Interviewer: The target is an RNA-binding protein from the Terrabacteria group, or possibly one domain of it: MSIDGDVIRLGQFLKLADVVEAGSEVKAVLASGSVSVNGEVETRRGRQLRPGDEVTLPGEQLRVG

The starting binder is a nanobody of 122 residues: EVQLVESGGGLVQPGGSLTLSCAASGFTSSIKVMAWYRQAPGKKRELVAGINDADIIRYMDSVKGRFTISRDNAKNSVYLQMNSLRAEDTAVYYCAASLKRPRLLRGNGDYWGQGTLVTVSS

The predicted pose of the binder on its target:
Amino acid sequence: MSIDGDVIRLGQFLKLADVVEAGSEVKAVLASGSVSVNGEVETRRGRQLRPGDEVTLPGEQLRVG
Amino acid sequence: EVQLVESGGGLVQPGGSLTLSCAASGFTSSIKVMAWYRQAPGKKRELVAGINDADIIRYMDSVKGRFTISRDNAKNSVYLQMNSLRAEDTAVYYCAASLKRPRLLRGNGDYWGQGTLVTVSS
Repeated sequence: MSIDGDVIRLGQFLKLADVVEAGSEVKAVLASGSVSVNGEVETRRGRQLRPGDEVTLPGEQLRVG
Repeated sequence: EVQLVESGGGLVQPGGSLTLSCAASGFTSSIKVMAWYRQAPGKKRELVAGINDADIIRYMDSVKGRFTISRDNAKNSVYLQMNSLRAEDTAVYYCAASLKRPRLLRGNGDYWGQGTLVTVSS
């Protein structure tokens, strides 16, 4: 997967960070309200992320590079 | 033969900057994660920053905003830009590589460099 110039979606991000093992888990994790992007809760798996965006989970903070 | 070679360590004053580099060679499989760990005298080795092959990055809390990890995929290299250095950052810094993505970048590395010393003296 090329990262330079490409847009990564939140669902893909969660899989590539190994937050979930299967794509079917993405919907449940997002619906729980435990995931934020740049400090705002995000429930849409299609949310586009850009370099520098921060994705926060309980006790965790990851960044799109 | 597989090697990770760190460079860029040294002695700096508080508030100073250093750039650490790590070059990986001899790998026949794709490296999935490269990371910097550090170990201060009498303390356990701790993750400083990690980056995976999808450019997902994790920093330890105490270095956020001061340190920046980056990679050059073509050269199997990882860099750590360290700004606003503090005495507490004094440690031996180790480059590590893993052939598997750990959950939330929290795994131990499969391969380790010899380390480069960073001393921040006040």

Where do they meet?

Designer: All structures and binding outcomes here are computed predictions, not measurements. The site spans the target's helical Phe13, Leu16 and Ala17, the following loop at Asp18 and Val19, and the strand leading from Glu60 toward the terminal Gly65. The binder's CDR2 loop pairs its backbone with the end of that strand and sets Ile56 against the helix, while CDR3 reaches the target's loop and Glu60. Numbering is sequential along each chain and follows no antibody scheme.

Interviewer: What happens with I56Y, I57D and R58Y together in CDR2?

Designer: That mutant underperforms badly in silico, with no reliable pose. In the starting design, Ile56 nestles among the target's Phe13, Leu16, Ala17 and Leu62, Ile57 pairs backbones with Arg63, and Arg58 forms a salt bridge with Glu60. Added bulk, a new negative charge or the loss of a positive one could each be responsible.

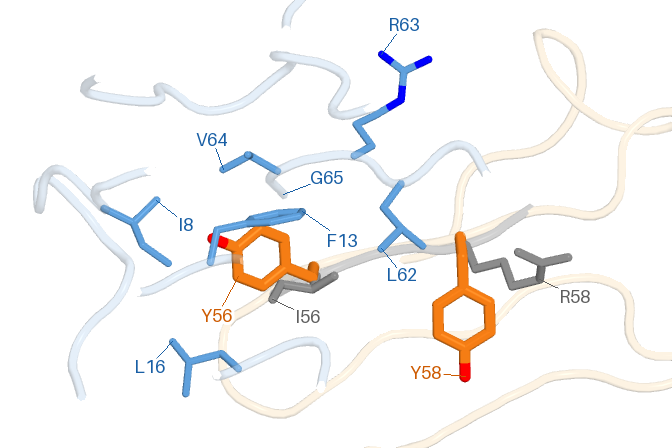
I56Y and R58Y are laid onto the earlier pose near target Phe13, Leu16 and Leu62, with old side chains gray, new ones orange and target residues blue. Here and below, any dashes link polar atoms that lie close in one sampled model; the text goes by what most predictions agree on, which may be fewer bonds.

Interviewer: And R58Y with P102V and R103E in CDR3?

Designer: The combination is predicted to destabilize the complex severely, again without a credible pose. The binder's Pro102 only grazes the target, but Arg103 lies against Asp18 and hydrogen-bonds to the backbone of Val19. A glutamate beside the target's Asp18 may be repelled, though that can't be separated from the other swaps.

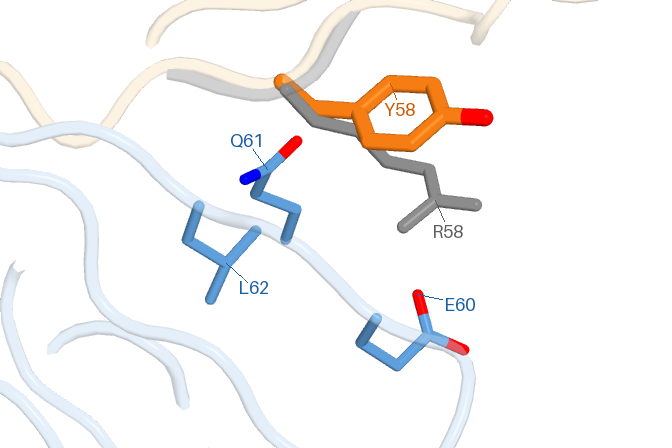
R58Y is overlaid on the earlier pose beside target Glu60, Gln61 and Leu62.

Interviewer: What about I56M alone?

Designer: It underperforms in silico by a wide margin, and the binder can't be placed with confidence. Methionine is still hydrophobic, but it is longer, unbranched and more flexible. I infer that the patch between the target's helix and Leu62 favors isoleucine's compact shape. The starting design remains the current lead.

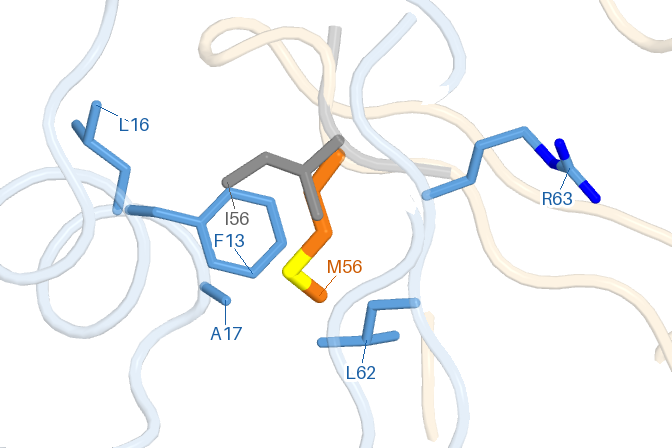
I56M is overlaid on the earlier pose among target Phe13, Leu16, Ala17 and Leu62.

Interviewer: How do D55N in CDR2 and G109I in CDR3 fare?

Designer: They are predicted to stabilize the complex, and this mutant becomes the current lead. Asn55 keeps the aspartate's backbone hydrogen bond and packing with the target's Gly65, while position 109 has no lasting target contact before or after. Removing a negative charge near the end of the target chain might help, but the contacts don't explain the gain, and neither swap is isolated.

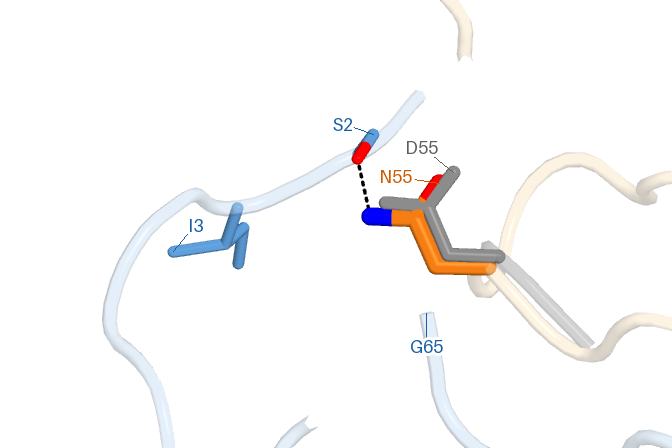
D55N is shown with target Ser2, Ile3 and Gly65.

Interviewer: What does S98D do in CDR3?

Designer: It strongly outperforms the current lead in silico and is carried forward. Neither serine nor aspartate holds a contact with the target, yet other residues adjust. The binder's Pro102 settles against Asp18, Arg103 gains a salt bridge with the target's Glu60, and Leu105 leans on that same glutamate. Meanwhile, Ile57 and Arg58 lose packing against the target's Arg63 and Leu62, respectively. The aspartate may act indirectly, by shaping CDR3.

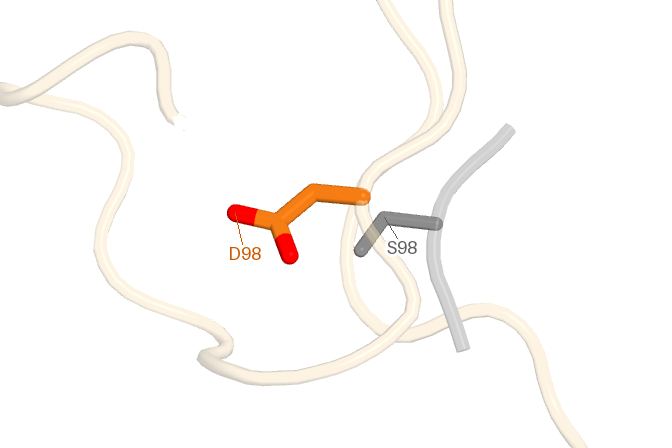
S98D is shown with no target residue near enough to draw.

Interviewer: Back in CDR2, what comes of N52T with I56T?

Designer: A large destabilization is predicted, and no dependable pose emerges. In the current lead, Asn52 hydrogen-bonds to the backbone of the target's Leu16, which the shorter threonine may not reach. At 56, threonine keeps the branching but offers the hydrophobic patch less carbon and a polar hydroxyl. Either change could be costly.

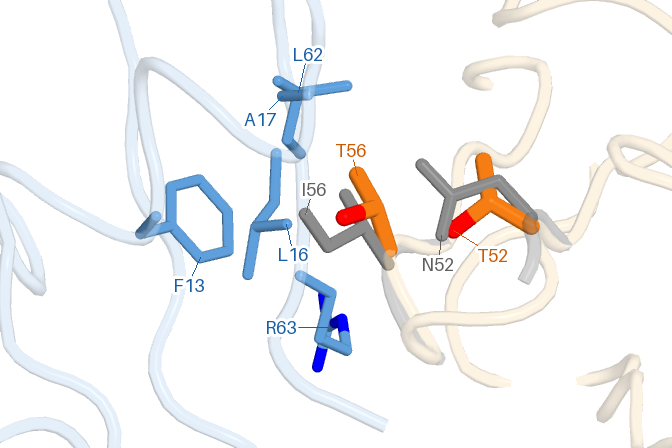
N52T and I56T are overlaid on the earlier pose near target Phe13, Leu16, Ala17 and Leu62.

Interviewer: What if the only swap is R58A?

Designer: The mutant performs about the same in silico, so the current lead stays. Arg58 has a salt bridge with the target's Glu60 and a hydrogen bond to the Gly59 backbone, whereas alanine merely brushes Gln61 and Leu62. Those bonds seem to add little overall, perhaps because the binder's Arg103 also pairs with Glu60.

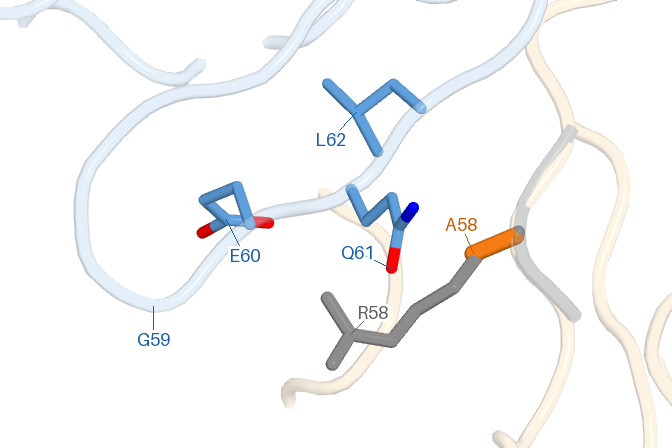
R58A is shown beside target Gly59, Glu60, Gln61 and Leu62.

Interviewer: And A54W with I57L, both in CDR2?

Designer: This pair underperforms heavily in silico. Trp54 still touches the target's Leu16, and Leu57 keeps the backbone bond with Arg63, but the pose shifts. The binder gains contacts around the target's Gln61 while losing others, including Ile56 against Leu62 and Pro102 against Asp18. Accommodating tryptophan may displace the binder, although the leucine could contribute.

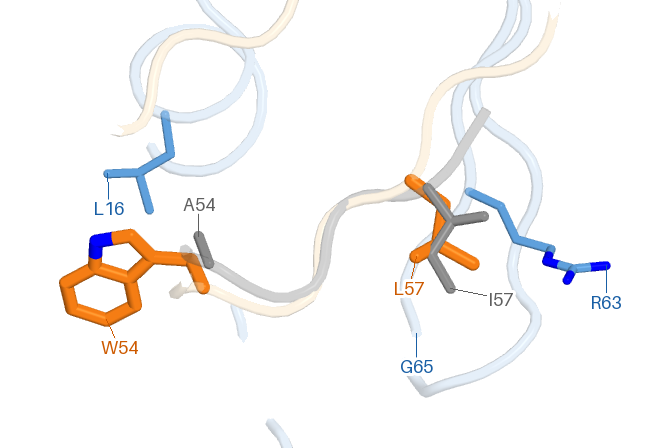
A54W and I57L are shown with target Leu16, Arg63 and Gly65.

Interviewer: How about going smaller, with A54G?

Designer: That is predicted to destabilize the complex greatly. Alanine's methyl group rests on the target's Leu16, and glycine keeps no steady contact. It also makes the backbone more flexible, so the cost may combine lost packing with a looser CDR2.

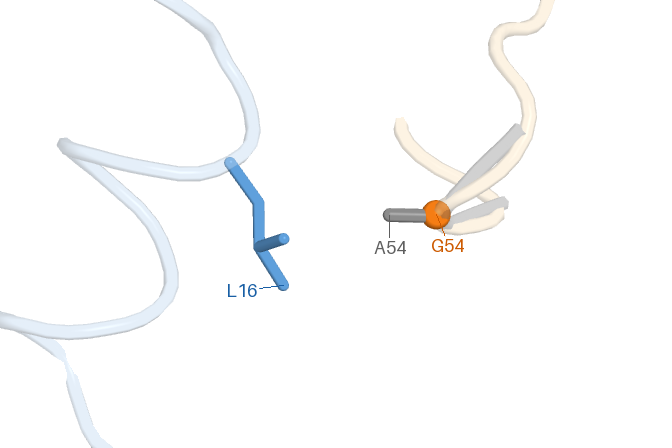
A54G is shown next to target Leu16.

Interviewer: Where do N55G and R58N leave things?

Designer: The mutant underperforms in silico, and the current lead is unchanged. Gly55 retains the backbone bond to the target's Gly65 but loses the packing there. Asn58 trades arginine's bonds with Gly59 and Glu60 for a hydrogen bond to the target's Gln61 backbone. Since alanine is tolerated at 58, I suspect the glycine, but this pair doesn't establish it.

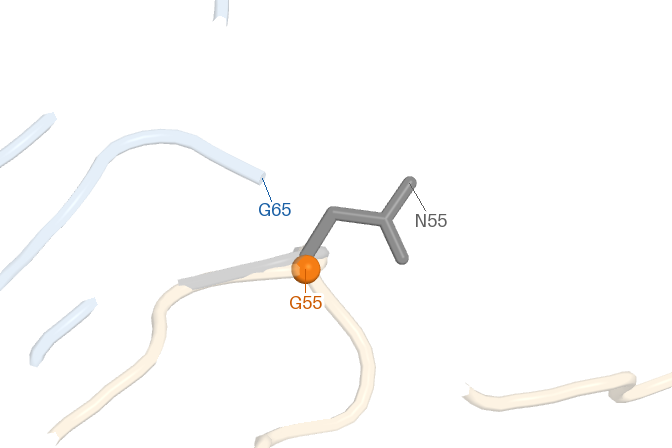
N55G is shown next to target Gly65.

Interviewer: What about R58N with P102S and L105Y?

Designer: Together they are predicted to stabilize the complex, and all three enter the current lead. Asn58 only skims the target's Gln61. Ser102 replaces proline's packing against Asp18 with a hydrogen bond from its own backbone, plausibly using the amide hydrogen that proline lacks. Tyr105 keeps leucine's contact with the target's Glu60, extends to Leu62 and hydrogen-bonds to the Gln61 backbone. The credit belongs to the combination.

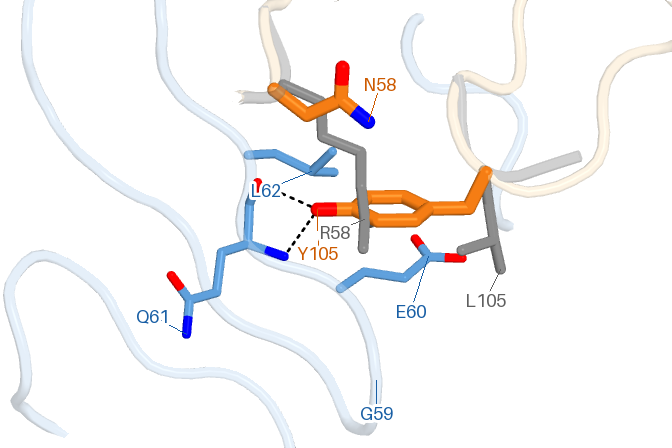
L105Y and R58N are shown with target Gly59, Glu60, Gln61 and Leu62.

Interviewer: From there, what does Y105F do?

Designer: It sharply underperforms in silico. Phenylalanine lacks only the hydroxyl, yet it keeps none of tyrosine's contacts steadily, and the binder's Ser102 also loses its bond to Asp18. The hydroxyl probably anchors the ring to the target's strand, helping to hold the nearby part of CDR3 in place.

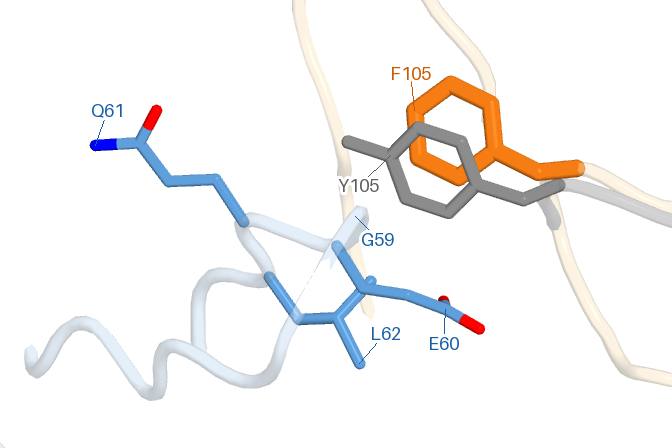
Y105F is shown beside target Gly59, Glu60, Gln61 and Leu62.

Interviewer: And V33A, over in CDR1?

Designer: The swap is predicted to destabilize the complex substantially. Neither residue has a persistent target contact, but the binder's Tyr105 loses its hold on Glu60 and Gln61, and framework Lys64 loses a salt bridge with the target's Glu54. New contacts from the binder's Arg106 to Gly59 and Glu60 don't compensate. Valine may support the binding loops from within the nanobody.

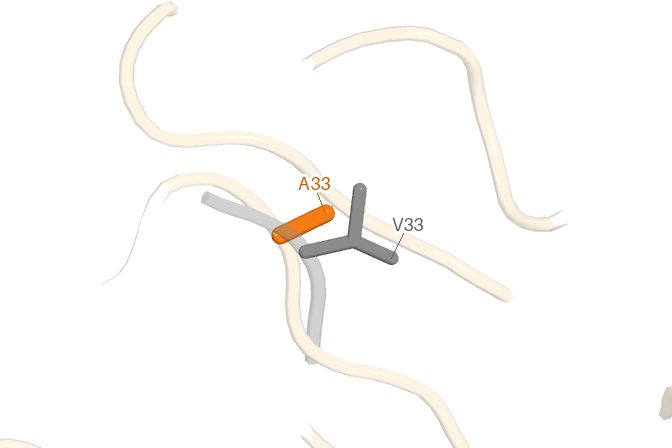
V33A is shown with no target residue close enough to include.

Interviewer: How does L104F in CDR3 compare?

Designer: In silico, it underperforms by a long way. Both side chains lie against the target's Leu62, and the binder's Asn58 gains contact there too. However, Arg103 loses its packing with Val19, and Tyr105 its hydrogen bond to Gln61. The larger ring may push its loop neighbors out of position.

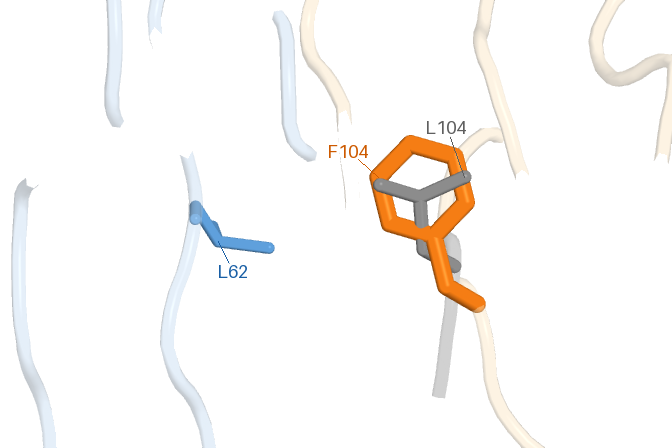
L104F is shown next to target Leu62.

Interviewer: What happens when N55G, K100L and Y105F are combined?

Designer: They are predicted to destabilize the complex severely, leaving no trustworthy pose. In the current lead, Lys100 in CDR3 makes no steady target contact, while Asn55 rests against Gly65 and Tyr105 bonds to Gln61. Y105F is damaging by itself and could suffice, so this says little about K100L.

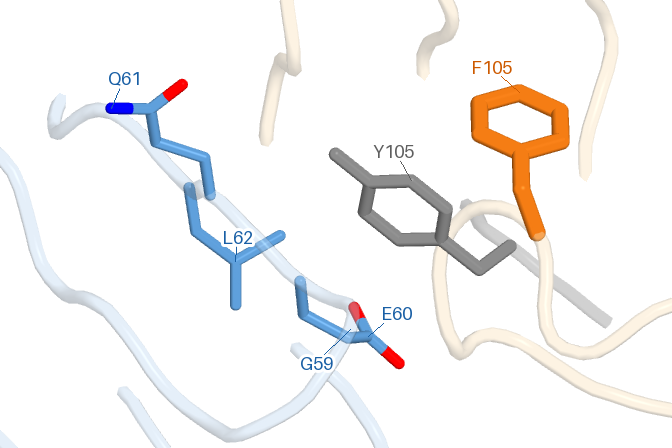
Y105F is shown near target Gly59 through Leu62.

Interviewer: And I56F with I57E?

Designer: That mutant greatly underperforms in silico, and its placement is uncertain. Phenylalanine may be too bulky for Ile56's seat between the target's helix and Leu62. Glutamate could in principle keep Ile57's backbone bond with Arg63, but it favors strands less and brings charge near the target's Gly65. Their effects can't be told apart.

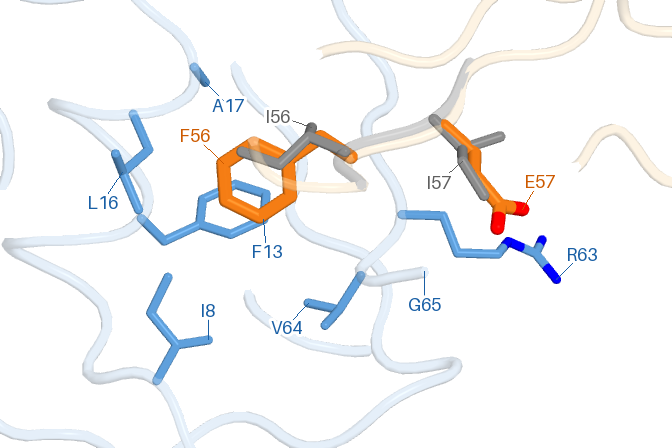
I56F and I57E are overlaid on the earlier pose near target Phe13, Leu16, Arg63 and Gly65.

Interviewer: What is the result for A54M?

Designer: It is predicted to destabilize the complex strongly, with no convincing pose. Methionine is hydrophobic, but there may be no room for it where alanine meets the target's Leu16. Taken with the glycine and tryptophan mutants, this suggests that a methyl group is about the size that fits.

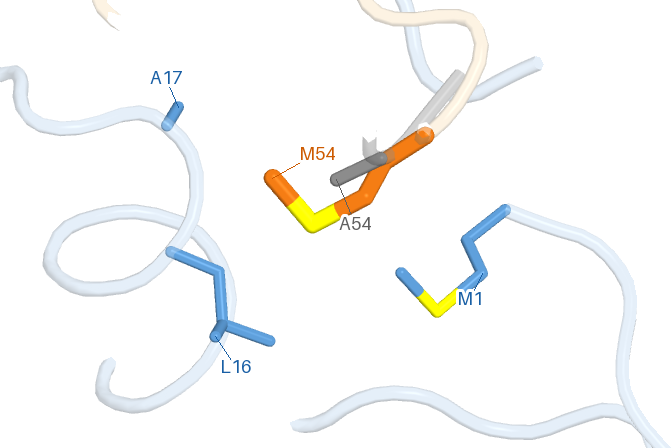
A54M is shown with target Met1, Leu16 and Ala17.

Interviewer: What about R103S in CDR3?

Designer: Predicted stability is about unchanged, and the current lead keeps its arginine. Serine still touches the target's Asp18 but gives up the Val19 contact and the Glu60 salt bridge. The binder's Arg106 now pairs with Glu60, which may offset the loss.

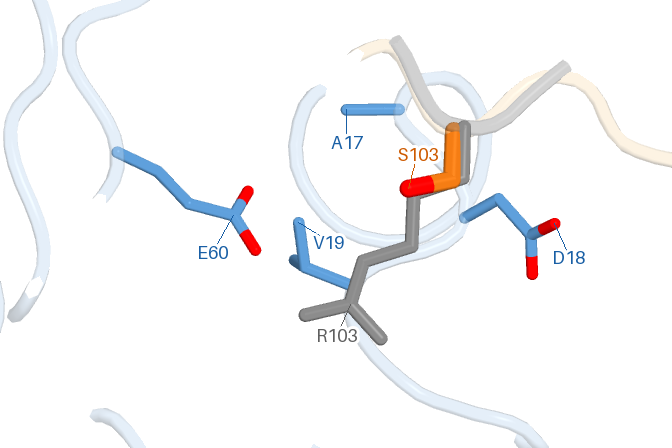
R103S is shown with target Ala17, Asp18, Val19 and Glu60.

Interviewer: Which design is best overall?

Designer: The one carrying D55N, R58N, S98D, P102S, L105Y and G109I, which has a confidently predicted interface and far outperforms the start in silico: EVQLVESGGGLVQPGGSLTLSCAASGFTSSIKVMAWYRQAPGKKRELVAGINDANIINYMDSVKGRFTISRDNAKNSVYLQMNSLRAEDTAVYYCAADLKRSRLYRGNIDYWGQGTLVTVSS

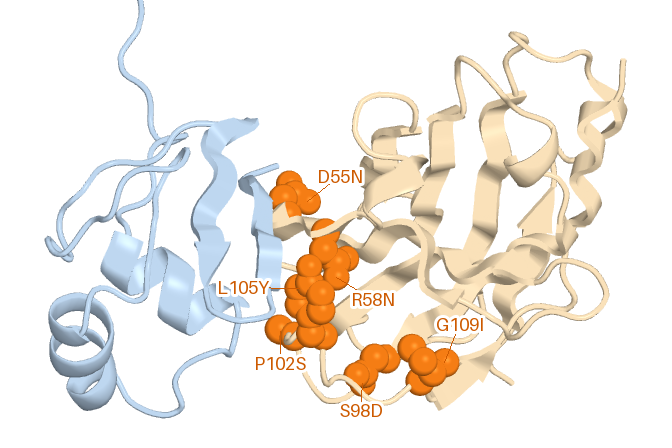
The whole final complex shows the target in pale blue and the binder in pale orange, with side chains that differ from the start as orange spheres.

Interviewer: So what does this target want from a binder?

Designer: The predictions favor a closely fitted CDR2, with small Ala54 against the target's Leu16 and branched, hydrophobic Ile56 among Phe13, Leu16, Ala17 and Leu62. Around them, the binder's Asn52, Asn55 and Ile57 hydrogen-bond to the target's backbone, though none is varied alone.

In CDR3, they favor leucine at 104 against the target's Leu62, and tyrosine at 105, with a ring for packing and a hydroxyl for hydrogen bonding. Asp98 and Val33 appear to matter indirectly. The binder's Lys64, Arg101 and Arg103 meet the target's acidic Glu54, Asp18 and Glu60, respectively, although an individual salt bridge to Glu60 seems dispensable when another arginine can supply one.

The predictions argue against resizing Ala54, replacing Ile56 even with methionine, enlarging Leu104 to phenylalanine, trimming Val33 or removing the hydroxyl from Tyr105.